# Shaping an antibody Fv against polyhydroxyalkanoic acid synthase

The target is polyhydroxyalkanoic acid synthase from Pseudomonadota, possibly a single domain of it: MSNFVIHREHGISKAQAFEITEDWIVSAEKDYKMHCDVVRSDEQIRVNFSRAGVTGTLTVDDKVFDMQAKLGFLFKSFLPLIEKTVNQNLDNALQAVKDR

The starting Fv, numbered sequentially along each chain, is: VH: DVQLQESGPSLVKPSQTLSLTCSVTGDPDSDFSVSWIRKFPGNRLEYMGYVRSRRFINYNPSLKSRISITRDTSKNQYYLDLNSVTTEDTATYYCANGQGDYWGQGTLVTVSA VL: DIVLTQSPATLSVTPGNSVSLSCRASQSLAFFLHWYQQKSHESPRLLIKYADELMSGIPSRFSGSGSGTDFTLSINSVETEDFGMYFCQQSLLFLRTFGGGTKLEIK

Predicted structure:
Amino acid sequence: MSNFVIHREHGISKAQAFEITEDWIVSAEKDYKMHCDVVRSDEQIRVNFSRAGVTGTLTVDDKVFDMQAKLGFLFKSFLPLIEKTVNQNLDNALQAVKDR
Amino acid sequence: DVQLQESGPSLVKPSQTLSLTCSVTGDPDSDFSVSWIRKFPGNRLEYMGYVRSRRFINYNPSLKSRISITRDTSKNQYYLDLNSVTTEDTATYYCANGQGDYWGQGTLVTVSA
Amino acid sequence: DIVLTQSPATLSVTPGNSVSLSCRASQSLAFFLHWYQQKSHESPRLLIKYADELMSGIPSRFSGSGSGTDFTLSINSVETEDFGMYFCQQSLLFLRTFGGGTKLEIK
């Protein structure tokens, strides 16, 4: 099992960060066949996501996006690609919000 | 059932902006997403971009300086703008949902002086 | 970039015979590989998603297999409506890529 961590300060409003998080939840379920258990509060969104070979947690609050995941053997070689893709998508989402 | 249809000009001059509309009908859900794909002469397919929301858009890096994909959710329409076109942009343009199980009919756009 | 190489480029077959089409990826896709059919003057049609999941309404003579880097689309007892182009497409990344296609034509 390989651990995977992304921790990013976002610099946008909590409401905007939550909207980005909702888009990610939909994509995880529709595009990557993940099951997501989501707990929403005024302070944060916490997502426990899983599928065969992948488990993890995304926590988003007014300051940070924090993702931690464990990848099984089948997905071990994808770690650099997943990290690049998640970071690139976050960069794009933050830029779209800030360009308003 | 969901239906997609492309519309826009069939002829565009070099250096202009190619603008296409994808109209979605048939009761799409609120989380509907759209991809734009083009097919060049010679049967090569190129994925141009994917949009789920203003905050969730991915562009083909080869096009990123020239492409814009936007949406109007009140009209269920998605827009493709491709700036500074050349004859190399002559292709049949398709819109499809993000899962790829619904496609528009395609529209041929010729870029010619 | 993930490159998908389809072979053969053209496959001539007599209706009633069976064929296999190959798609090879430049890196592992696990099972994030899909197959499309495109007939002349038509839009692409999704046949198989995630390597082996046959789409609703697609005849059972179509099947998919493989994982990682090597994938196969099989057509048992080809029918005349099956002639056309076949493309594989990866979805491991949001920047999806297509193979160059295999043309299935009557012998």

Nothing here has been measured: all structures and all effects on binding are a model's predictions.

## CDR-H3, CDR-L1 and the start of CDR-H2

Round 1 makes heavy-chain D101E + light-chain Q27N. D101, in CDR-H3, has no stable contact with the target, and Q27, in CDR-L1, only grazes target L81. Predicted affinity after the pair turns out higher, and both changes enter the working design.

E101 makes no lasting contact either, N27 now brushes target F78, and light-chain A30 loses its packing against F78. These contacts do not explain the gain, and neither change can be credited alone.

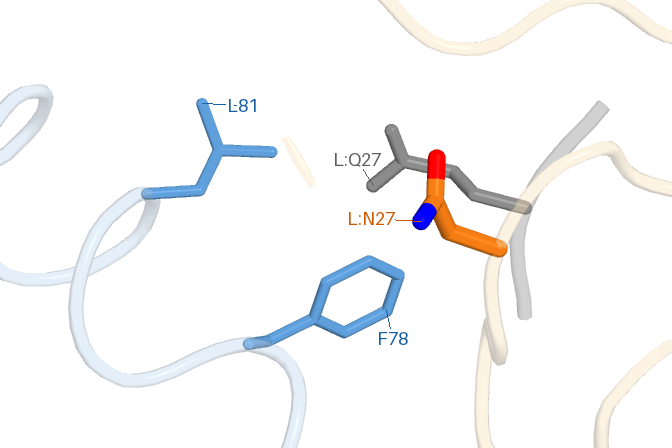
Light-chain Q27N near target F78 and L81, with the old side chain in gray, the new one in orange and target residues in blue. These views use one predicted model apiece and draw its polar contacts as dashes; a bond that most other predictions lack is treated as absent in the text.

Round 2 tries heavy-chain R52S in CDR-H2, where the arginine rests against target V26 and forms a salt bridge with target D31. According to the model, the change likely has little effect on binding, and it is not kept.

The pose shifts, with S52 hydrogen-bonding to target S27 and heavy-chain S53 switching from target D23 to D31. Heavy-chain D29 loses its salt bridge to target K30. The polar contacts gained may roughly offset those lost.

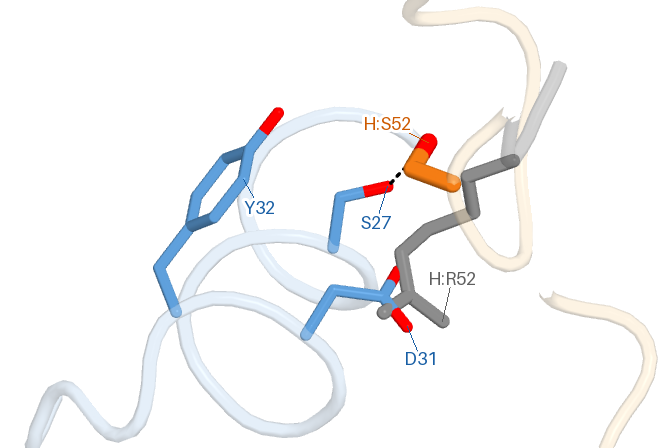
Heavy-chain R52S near target S27, D31 and Y32, with the old binder laid onto the new pose.

Round 3 makes heavy-chain Y50K + light-chain S28N. Y50, in CDR-H2, hydrogen-bonds to target D31, and S28, in CDR-L1, lies against target F78. In the model, the pair renders the binder less sticky toward the target, and it is dropped.

K50 forms a salt bridge with target D31, but N28 only skims target L74 and F78. Hydrogen bonds from heavy-chain Q99 to target D31 and from light-chain L92 to target Y32 disappear. The new charge pair apparently cannot repay these losses, though either change could be responsible.

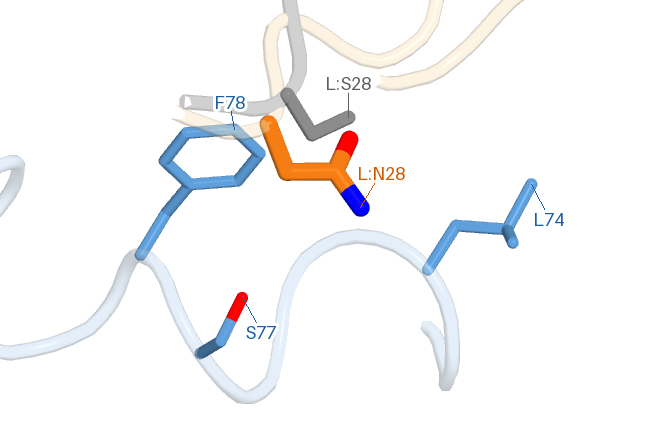
Light-chain S28N near target L74, S77 and F78.

## CDR-H2 and the helix around target D23

Round 4 makes heavy-chain R52S + R55I. R52 contacts target V26 and D31, while R55 lies against target E19 and V97 and forms salt bridges with E19 and D23. The prediction: likely a better binder than the working design. Both changes are carried forward.

I55 nestles against target E19, I20, V97 and R100. Target D23 now hydrogen-bonds with S52 and the backbone of heavy-chain I55 and F56. Since R52S alone is neutral, isoleucine appears to help when serine is present, probably by covering nonpolar surface while the loop satisfies the carboxylate of D23.

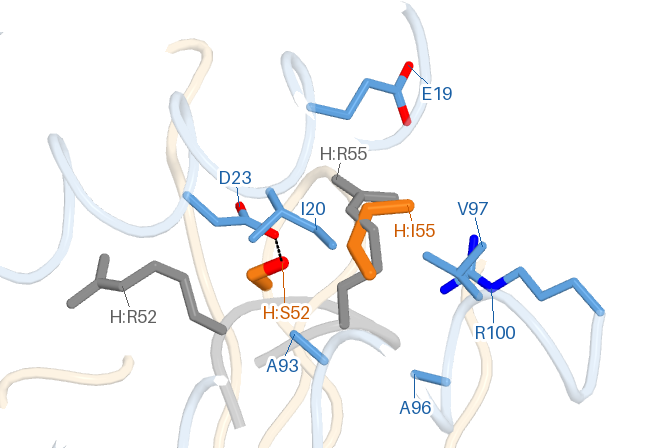
Heavy-chain R52S + R55I near target E19, I20, D23, V97 and R100.

Round 5 tries heavy-chain I55W + light-chain F94H. I55 occupies the patch around target I20 and V97, while F94, in CDR-L3, only brushes target N89 and N92. Computed affinity turns out far lower, so the working design stands.

In a shifted pose, W55 touches target E19, I20 and A93 but not V97, and heavy-chain positions 52 and 55 both lose their hydrogen bonds to target D23. H94 meets target Y32 and hydrogen-bonds to T85. The bulky indole may unseat the loop, although the histidine's part cannot be separated.

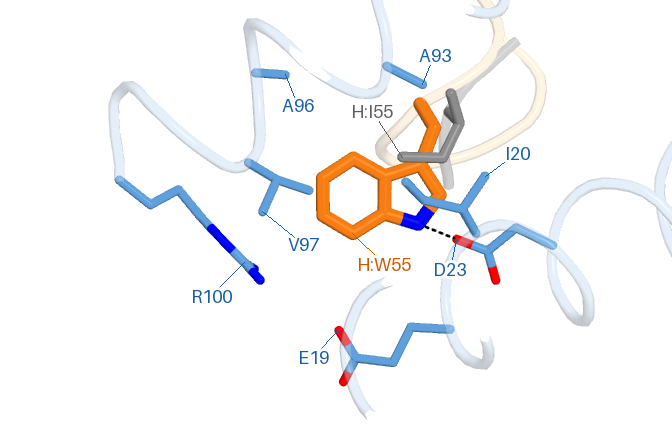
Heavy-chain I55W near target E19, I20, D23, A93 and V97, with the old binder laid onto the new pose.

Round 6 makes heavy-chain S52R alone, replacing the serine that hydrogen-bonds to target D23. From what the model says, this likely diminishes binding greatly, and serine stays.

R52 regains its salt bridge with target D31, but the pose moves and the backbone of heavy-chain I55 lets go of target D23. Serine and arginine are about equal alongside R55, yet far apart alongside I55. The two positions seem coupled, with isoleucine paying off when serine lets the loop settle around D23.

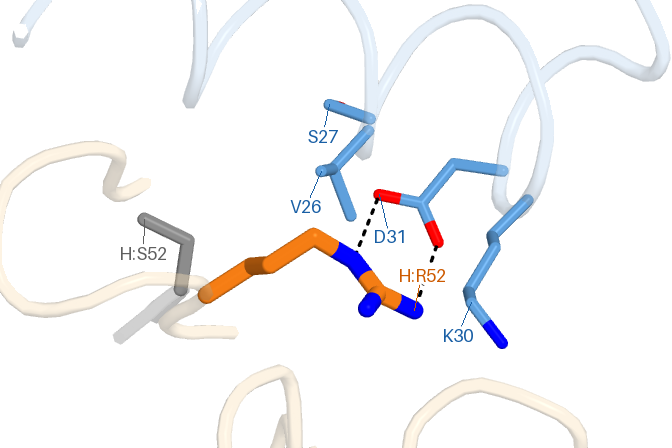
Heavy-chain S52R near target V26, S27, K30 and D31, with the old binder laid onto the new pose.

Round 7 makes heavy-chain S52P + I55L, at two residues that hydrogen-bond to target D23. As modelled, the pair leaves the binder less sticky, and it is set aside.

L55 keeps the backbone bond and much of the isoleucine's packing. P52 sits against target S27 and D31, and heavy-chain F56 loses its backbone bond to target D23. Proline has no hydroxyl and restricts the backbone, making it the likelier cause, but it is not tested alone.

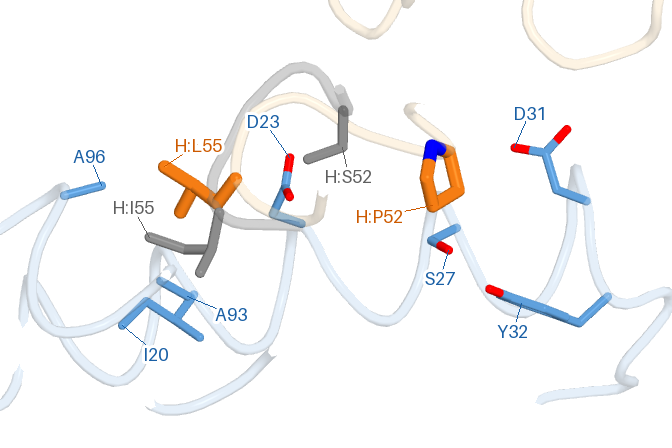
Heavy-chain S52P + I55L near target I20, D23, S27 and D31, with the old binder laid onto the new pose.

Round 8 tries heavy-chain S52R + I55G, replacing the serine bonded to target D23 and the isoleucine covering target I20 and V97. The model's verdict: likely a poorer binder than the working design, which is retained.

This time R52 forms a salt bridge with target D23, while G55 hardly reaches target R100. Heavy-chain F56 loses its backbone bond to D23 and its contact with target W24. The salt bridge probably cannot replace the missing nonpolar packing and backbone bonds.

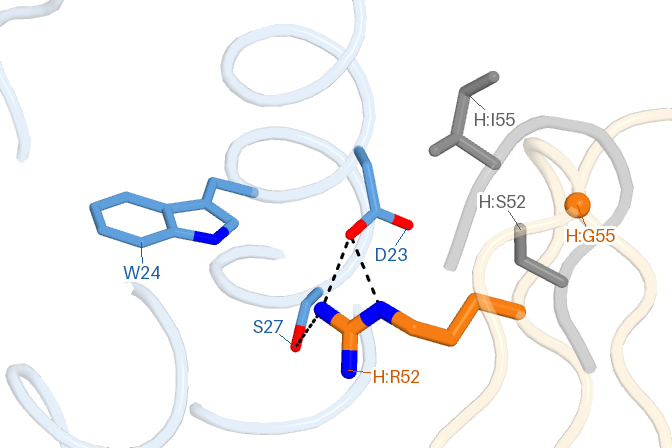
Heavy-chain S52R + I55G near target D23, W24 and S27, with the old binder laid onto the new pose.

## The heavy-chain loops and target K30 to Y32

Round 9 makes heavy-chain D31G in CDR-H1, where the aspartate leans on target V26. Predicted affinity turns out higher, and G31 joins the working design.

The pose shifts, and the glycine backbone hydrogen-bonds to target K30. Heavy-chain S33 gains a hydrogen bond to target D31, and heavy-chain Y50 gains bonds to target S27 and D31, although some CDR-H2 packing is lost. Removing a charged side chain from beside a valine plausibly lets the loop fit the helix more closely.

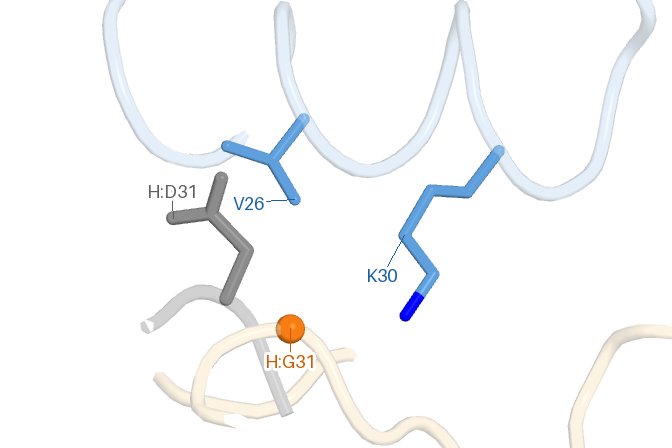
Heavy-chain D31G near target V26 and K30.

Round 10 tries heavy-chain Y50Q. The tyrosine now hydrogen-bonds to target S27 and D31 and presses against D31 and Y32. The model suggests that the change likely weakens binding, so tyrosine remains.

Of those contacts, Q50 keeps only the bond to target D31, while heavy-chain N58 gains one to target N89. Glutamine can apparently imitate part of the hydroxyl's role but not the packing of the ring.

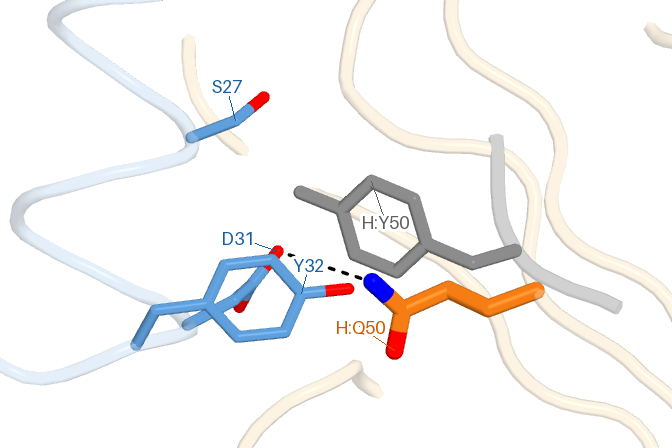
Heavy-chain Y50Q near target S27, D31 and Y32.

Round 11 makes heavy-chain G100K, at a CDR-H3 position with no persistent target contact. In the prediction, this renders the binder stickier, and the change is kept.

The lysine has no stable contact either, but heavy-chain N58 gains a hydrogen bond to target N89 and light-chain R96 comes to rest on target Y32. The effect may be indirect, through loop shape or overall charge; the contacts do not settle it.

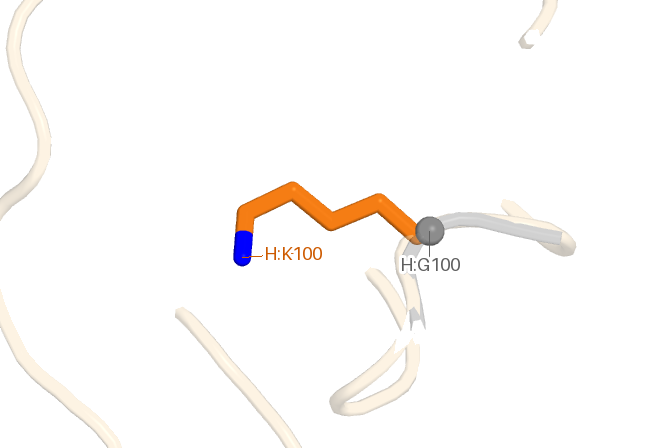
Heavy-chain G100K, with no target residue close enough to be drawn.

Round 12 makes heavy-chain S52R + light-chain N27Q. S52 hydrogen-bonds to target D23, and N27 now lies against target F78. The computed result: likely a much poorer binder than the working design. Neither change is adopted.

R52 pairs with target D31, and Q27 has no steady partner. Heavy-chain G31 and S33 lose their bonds to target K30 and D31, respectively. Round 6 points to arginine as the main cause, perhaps by displacing its neighbours, though glutamine may contribute.

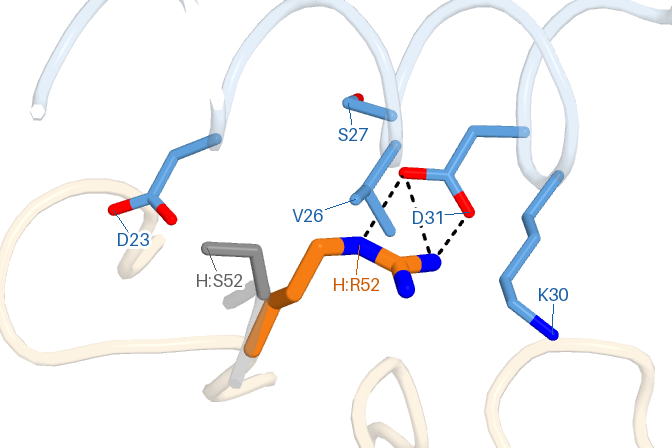
Heavy-chain S52R near target D23, V26, S27, K30 and D31.

Round 13 tries heavy-chain S33Q in CDR-H1, where the serine hydrogen-bonds to target D31. Modelled affinity turns out far lower, and the change is discarded.

Q33 bonds to target S27 instead, and heavy-chain Y50 loses its hold on target D31 and Y32. The longer side chain probably intrudes on the tyrosine's space.

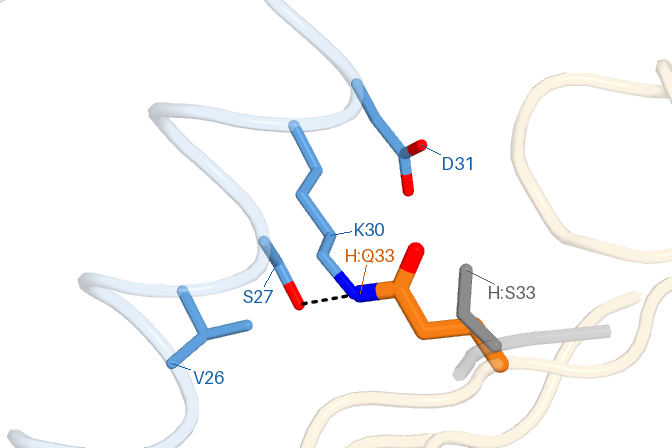
Heavy-chain S33Q near target V26, S27, K30 and D31.

Round 14 makes heavy-chain Y50R + S53T. Y50 engages target S27, D31 and Y32, whereas S53 only grazes target D23. By the model's account, the pair likely diminishes binding sharply, and it is not kept.

R50 hydrogen-bonds to target S27 and forms a salt bridge with D31, but the ring's packing is gone, and T53 makes no stable contact. Threonine's share is unknown. Still, designs with lysine, glutamine or arginine at heavy-chain position 50 all fall behind, suggesting that the ring matters more than a complementary charge.

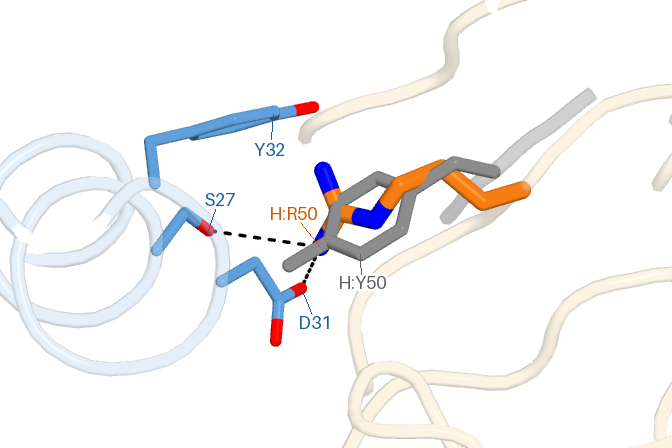
Heavy-chain Y50R near target S27, D31 and Y32.

## Nonpolar side chains in CDR-L3 and CDR-H1

Round 15 tries light-chain L92A. This CDR-L3 leucine touches target F75 and makes a backbone hydrogen bond with target R51. In the model, the change makes the binder less sticky, so leucine stays.

A92 preserves both contacts, but light-chain A30 and L93 lose target L74 and F75, respectively, as light-chain S28 and F32 pick them up. Leucine's bulk may support a better fit, though this exchange does not clearly explain the loss.

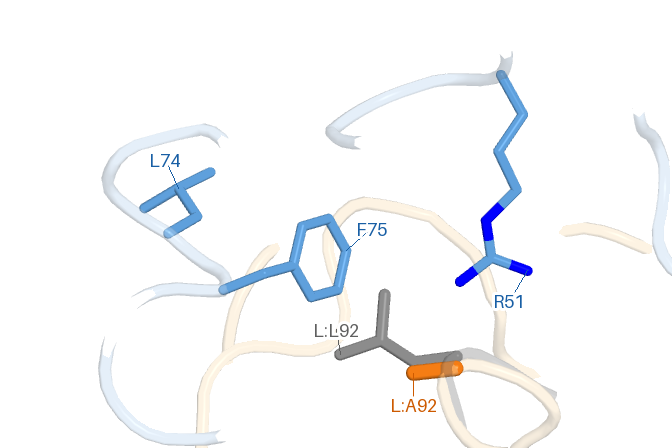
Light-chain L92A near target R51, L74 and F75.

Round 16 makes heavy-chain F32D in CDR-H1, where the phenylalanine has only a glancing contact with target K30. The prediction: likely a far poorer binder than the working design, which stands.

D32 sits close to the like-charged target D31, and heavy-chain G31 loses its backbone bond to target K30. Repulsion is a likely cause, and the ring may also have supported the loop's shape.

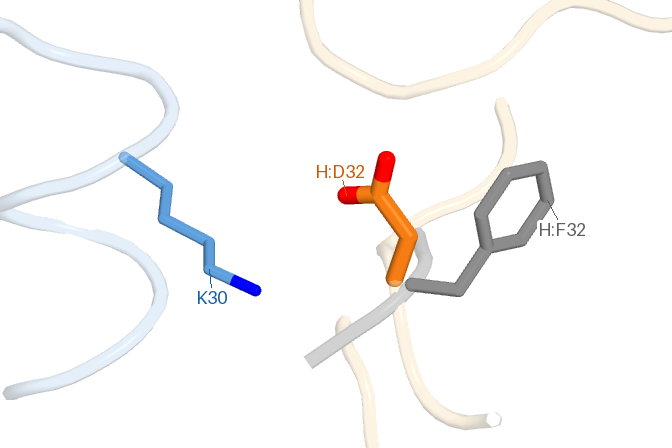
Heavy-chain F32D near target K30.

## The whole interface

The best design is the one from round 11, carrying heavy-chain D31G + R52S + R55I + G100K + D101E and light-chain Q27N. It is predicted to bind far better than the start, and its interface is modelled with confidence.

Its sequence is: VH: DVQLQESGPSLVKPSQTLSLTCSVTGDPDSGFSVSWIRKFPGNRLEYMGYVSSRIFINYNPSLKSRISITRDTSKNQYYLDLNSVTTEDTATYYCANGQKEYWGQGTLVTVSA VL: DIVLTQSPATLSVTPGNSVSLSCRASNSLAFFLHWYQQKSHESPRLLIKYADELMSGIPSRFSGSGSGTDFTLSINSVETEDFGMYFCQQSLLFLRTFGGGTKLEIK

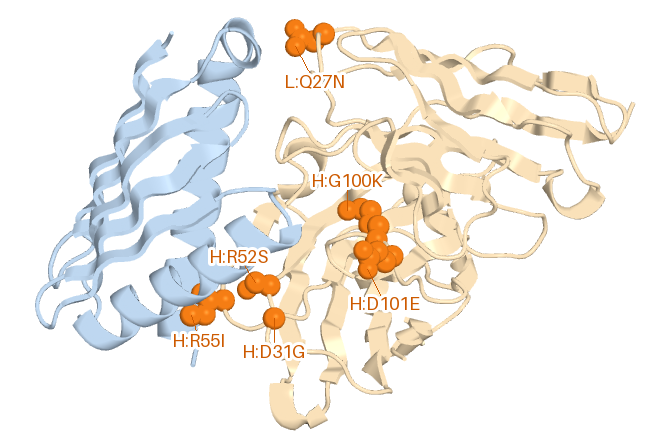
The final complex, with the target in pale blue, the binder in pale orange and side chains that differ from the start as orange spheres.

The predictions favor a heavy chain fitted closely along the target helix from E19 to D31. In CDR-H2, that means a small hydrogen-bonding serine at 52 together with a medium-sized nonpolar isoleucine at 55, so that the loop surrounds target D23 and covers I20 and V97. Around target K30 to Y32, they favor heavy-chain glycine at 31, phenylalanine at 32, a short serine at 33, and tyrosine at 50 for both its ring and its hydroxyl. Heavy-chain K100 appears to help indirectly, while heavy-chain E101 and light-chain N27 are supported only as a pair. On the light chain, A30, L92 and L93 cover target L74, F75 and F78, with leucine preferred to alanine at 92.

The predictions argue against arginine at heavy-chain 52 once I55 is present, glutamine at 33, aspartate at 32, and trading the ring at 50 for a flexible polar or charged side chain. Tryptophan and glycine at heavy-chain 55 also look unpromising, though each is seen only with another change. On this acidic helix, close packing and well-placed hydrogen bonds are expected to serve better than added salt bridges.